# Designing a minibinder for a PKD domain-containing protein

The binder covers a surface of a PKD domain-containing protein from Nocardioides that is made of loops and strands, with hydrophobic side chains set among polar ones. Two helices of the 63-residue binder lie mainly against the loops, while its second strand pairs with a target strand.

Target sequence: MGGACGRVVACTTRSGSRGVLHDVTVDGEAAGRQCIGDEEASDAAVVTPGLVQRAMRRLAWPASPLTVQPPDGLTLVNFDTNFYTTGTEPVTRAVTLLGQQITIEATPIEYAWHFGDGEVRRTAEAGAPYPDLRITHSYLRKDTYDVRLDTTYGGRFRVDNGPWQDIPGTVTITGTPQSLRAIEARPTLVGY

Starting binder: MTEQEKRNGEKVLRNNGIDPDKLTQEDRDAFAAKLIELLFEEGPGIIEIKLGGKLWRFDFNDN

All structures and outcomes here are computed, so even plausible effects on binding remain predictions. Each design is made from the working design, the best so far, and compared with it. Mutations are always in the binder, and every residue numbered above 63 belongs to the target.

## Helix 2 and the loop that follows

What does V12R+F40M do to the starting binder?

Predicted affinity decreases. In helix 1, V12 rests against target L76, whereas arginine finds no lasting partner. In helix 2, methionine keeps F40's contacts with Q69, F79 and Y130 but trades P70 for L133. Losing a hydrophobic contact or an aromatic ring could each be costly, and the two effects cannot be separated.

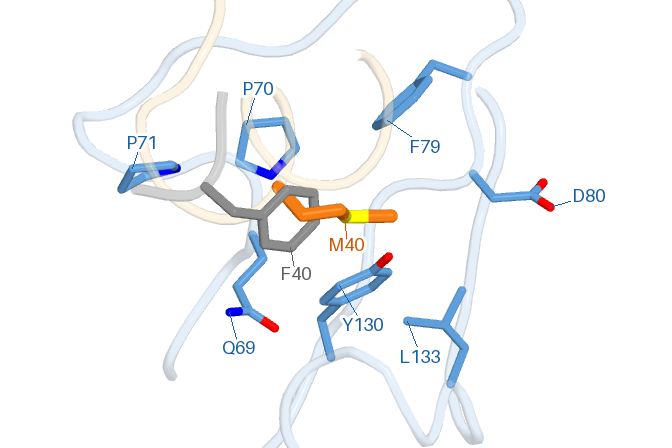
F40M is shown near Q69, F79, Y130 and L133, with the old side chain gray, the new one orange and target residues blue. The close-ups each come from a single predicted structure, whose polar contacts are dashed; the discussion ignores those that don't recur across predictions.

How does P44W fare in the loop after helix 2?

It ranks better and becomes the working design. Proline touches only target L74. Tryptophan reaches P70, P71, L74, T75, L76 and I183, and hydrogen-bonds to the backbone of P71. Its broad ring probably covers nonpolar surface that proline leaves open, while also supplying a hydrogen-bond donor.

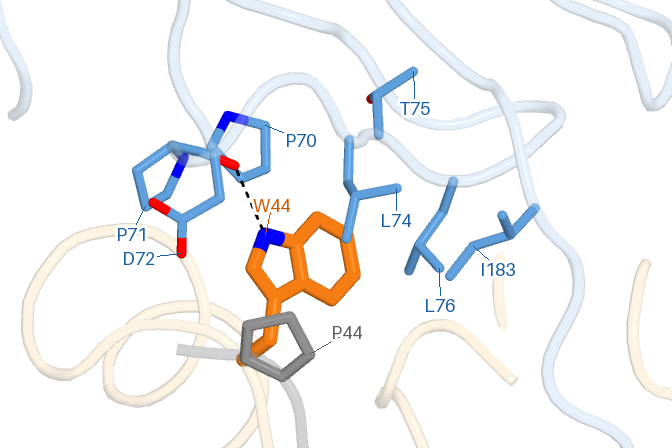
P44W is shown with target P70, P71, L74, T75, L76 and I183.

What follows from F40L+K54R?

Predicted binding is much weaker. F40 now lies against target Q69, F79, Y130 and L133, and leucine retains only Y130. In strand 2, arginine meets L189 and Y192 just as lysine does. The contacts point toward the loss of the ring, though neither mutation is tested alone.

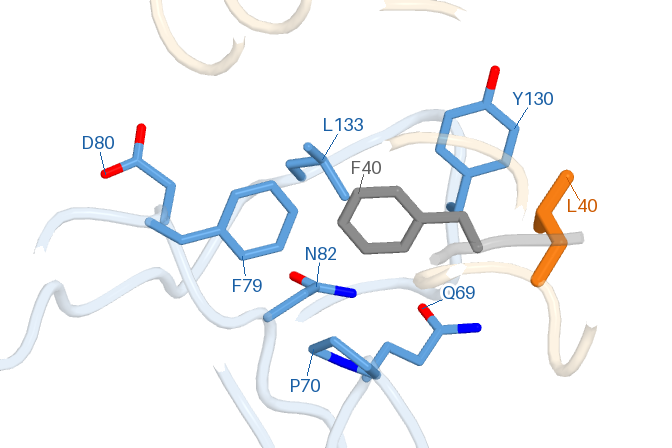
F40L is shown among target Q69, F79, Y130 and L133.

What about F40W+D62L?

This pair ranks far worse. Tryptophan keeps most of F40's partners, exchanging target L133 for P70, and binder W44 stops packing against P71. Near the binder's end, L62 retains L74 and adds I183 but cannot form aspartate's salt bridge with R181. Crowding by the larger ring and removal of the charge may both contribute.

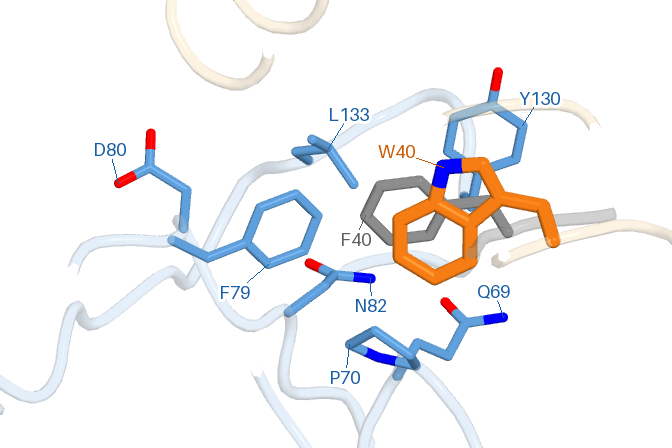
F40W is shown beside target Q69, P70, F79 and Y130.

## Strand 2 and the middle of helix 2

What is the effect of F58Y in strand 2?

The ranking is essentially unchanged, and F58 stays. Either ring rests on target P187, and the added hydroxyl finds no target partner. Binder D62 loses its contact with L74 and its salt bridge with R181, which suggests that this bridge is not essential.

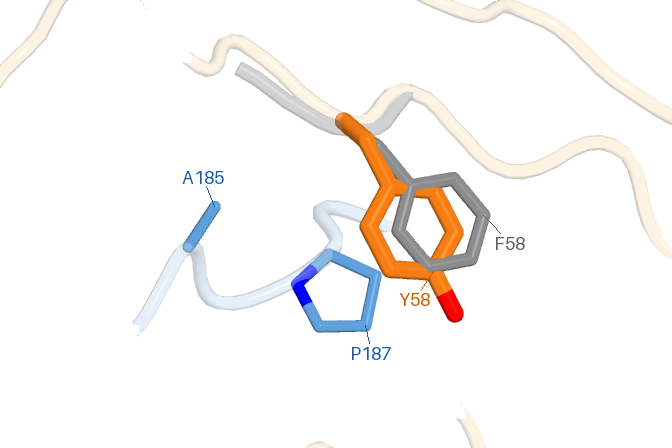
F58Y is shown next to target A185 and P187.

How does the binder respond to L39D+R57Q?

Predicted affinity decreases sharply. Beforehand, L39 in helix 2 sits against target P70, L76 and F79, while R57 pairs its backbone with T188 and touches V190. The mutant cannot be placed reliably on the target, so its contacts are unknown. Burying a carboxylate among nonpolar residues is a likely problem, but R57Q may share the blame.

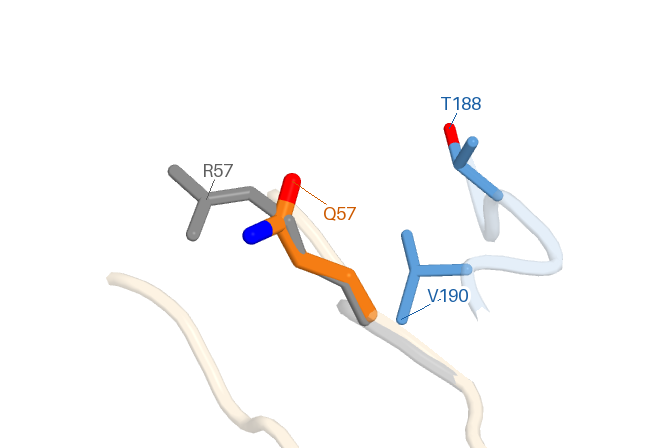
R57Q is shown with target T188 and V190.

What does R57F do by itself?

It ranks worse. Phenylalanine preserves both the backbone hydrogen bond with target T188 and the contact with V190. Elsewhere, binder D59 gains a backbone bond with R186, while K11, N16 and I18 each lose a target contact. The local contacts do not explain the decline.

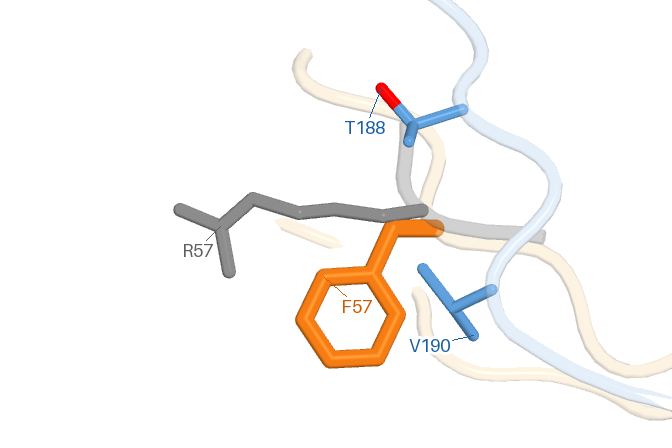
R57F is shown alongside target T188 and V190.

Where does L39R+F60W lead?

The model predicts far weaker binding. Arginine keeps target P70 but gives up leucine's contacts with L76 and F79. In the loop after strand 2, W60 adds I183 and E184 to phenylalanine's partners, L76 and A185. Binder W44 also loses its hydrogen bond to P71. A charge at hydrophobic position 39 plausibly outweighs any gain at 60, although the pair leaves that unproven.

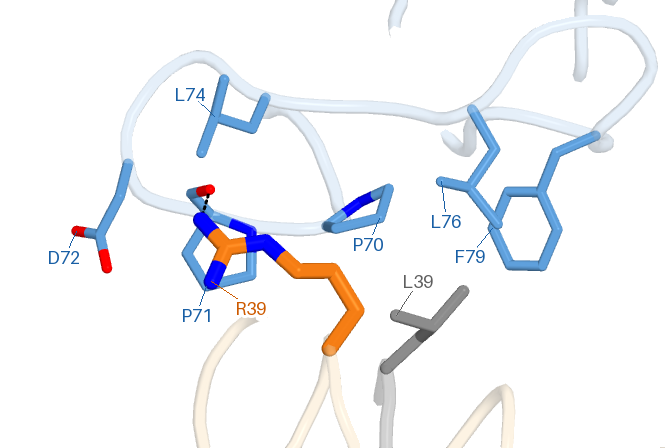
L39R is shown near target P70, L76 and F79.

And L39I alone?

The design ranks far worse. Isoleucine still touches target P70 and L76 but misses F79, while binder F40 loses L133 and W44 no longer packs against P71. The two side chains are alike in size and hydrophobicity, so shape is the likely cause: isoleucine branches closer to the backbone and fills the space differently.

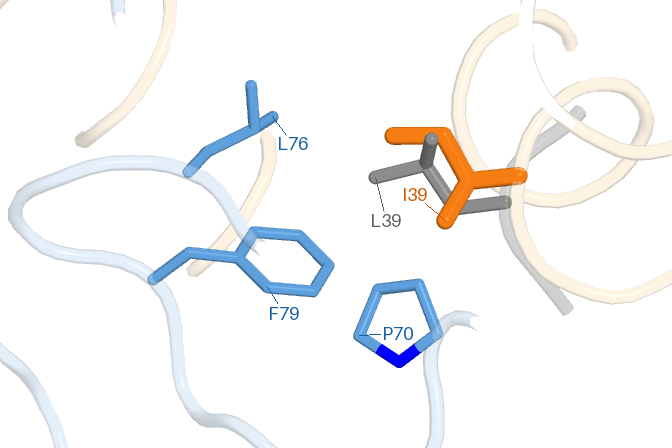
L39I is shown with target P70, L76 and F79.

## The two helices

What happens with E5D in helix 1?

Predicted affinity increases, and D5 joins W44 in the working design. Glutamate only grazes target Y130 at this stage, whereas aspartate lies against it and forms a hydrogen bond. The charge is the same, so the shorter, less flexible side chain probably positions its carboxylate better.

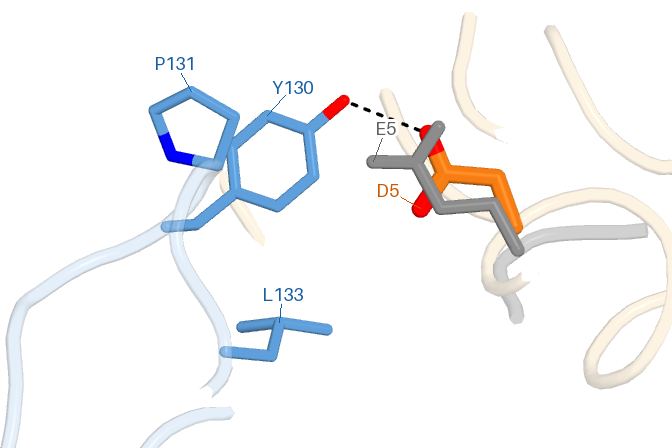
E5D is shown beside target Y130, P131 and L133.

How does L39W compare?

Predicted binding weakens greatly. Tryptophan gives up target L76, keeps P70 and F79, and spreads onto Q69, N82, Y130 and L133. Meanwhile its binder neighbor F40 loses Q69, F79 and L133. The large ring appears to take over surface that F40 already covers, so its wider reach comes at a neighbor's expense.

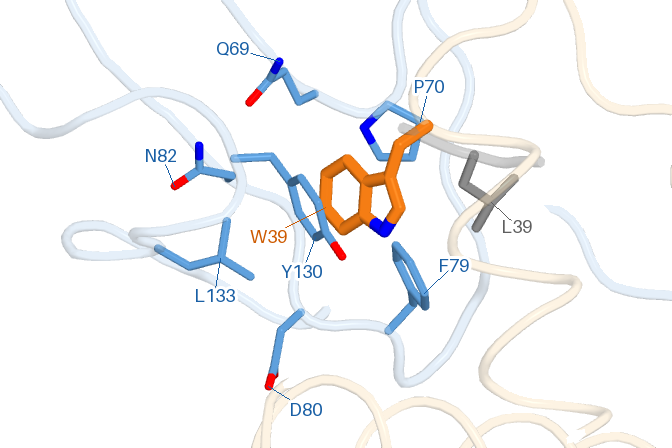
L39W is shown among target Q69, P70, F79, N82, Y130 and L133.

What comes of L35F+L39V, both in helix 2?

Together they rank much worse. F35 adds target L76 to leucine's contact with F79, but the smaller V39 loses both and holds only P70. In helix 1, Q4 and N8 lose their hydrogen bonds to D80. The outcome fits the other substitutions at 39, and the effect of F35 alone remains unknown.

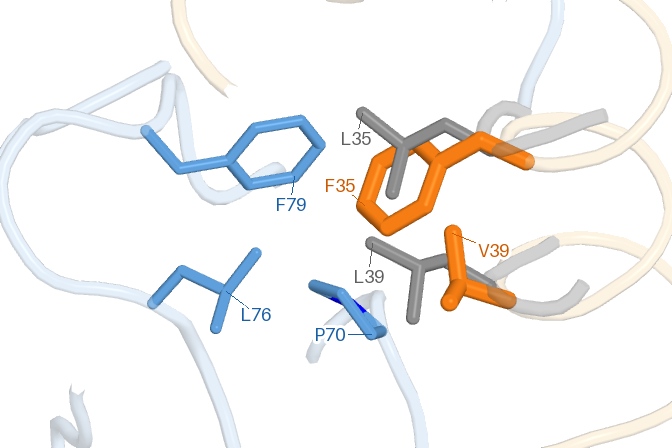
L39V and L35F are shown with target P70, L76 and F79.

## Helix 1 and other sites along the interface

What is the result of N16T+G43W?

Predicted affinity decreases. In helix 1, threonine touches target A185 and P187 but lacks asparagine's hydrogen bond to the A185 backbone. Loop residue G43 only brushes P71, and tryptophan there makes no persistent target contact. Binder N15 and D62 also lose polar interactions. Threonine's modest helix preference or the loss of glycine's flexibility could be responsible.

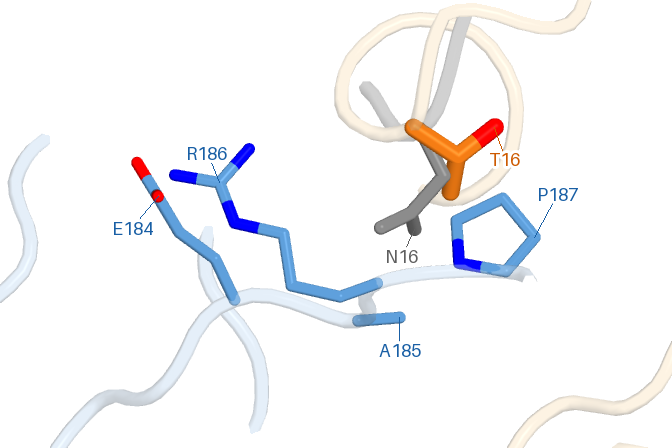
N16T is shown near target E184, A185, R186 and P187.

What does K11R+E41F bring?

Predicted binding is stronger, and both mutations are carried forward. In helix 1, arginine keeps lysine's salt bridge with target D80 and also lies against N78. In helix 2, E41 has no stable target contact, whereas phenylalanine meets Y130. Binder W44 additionally reaches D72. Arginine's broad charged group and the new aromatic contact may both help.

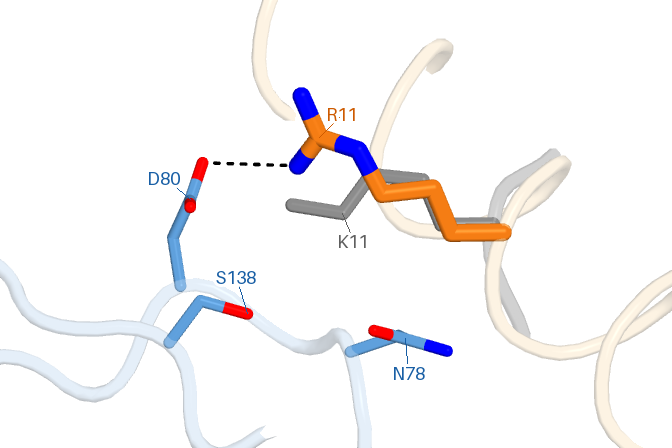
K11R is shown with target N78, D80 and S138.

How does N16A+F58I turn out?

It ranks better, and the working design takes both mutations. Alanine gives up asparagine's contacts with target A185, including the hydrogen bond, but stays on P187. Isoleucine touches P187 as phenylalanine does. Next to it, binder D59 gains a backbone hydrogen bond and a salt bridge with R186, while L39 loses L76 and I18 loses P187. Alanine suits helices and isoleucine suits strands, and their smaller size may let the strands settle together. Neither can be credited alone.

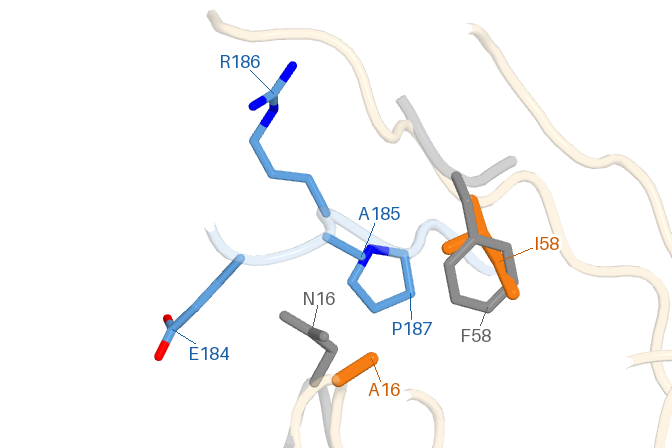
N16A and F58I are shown around target A185, R186 and P187.

## The whole interface

The best design overall carries E5D+K11R+N16A+E41F+P44W+F58I. It ranks far better than the starting binder, and its interface is predicted with confidence.

Final binder: MTEQDKRNGERVLRNAGIDPDKLTQEDRDAFAAKLIELLFFEGWGIIEIKLGGKLWRIDFNDN

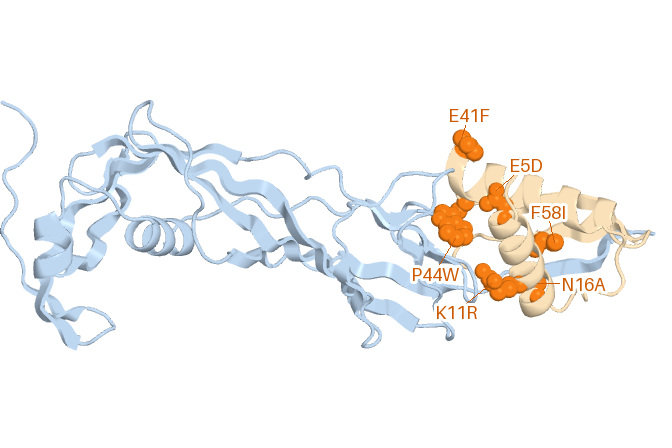
The final complex is shown with the target pale blue, the binder pale orange and the side chains that differ from the start as orange spheres.

The predictions favor a closely fitted hydrophobic center, with binder L39 against target P70 and F79, F40 against Q69, F79, Y130 and L133, and W44 across the patch around L74, L76 and I183. Around this center they favor a short acid at 5 for Y130, and R11 at N78 and D80 together with F41 at Y130. Strand 2 pairs its backbone with target R186, T188, V190 and G191, with arginine preferred to phenylalanine at 57 and the compact pair A16 and I58 resting on P187.

The main thing to avoid is replacing L39: even isoleucine or tryptophan alone ranks far worse, as do pairs that put valine or a charge there. F40 also seems best kept, although its replacements all come with a second mutation. In these predictions, added bulk pays where it covers open target surface, as at 44, and is costly where it displaces a well-placed neighbor.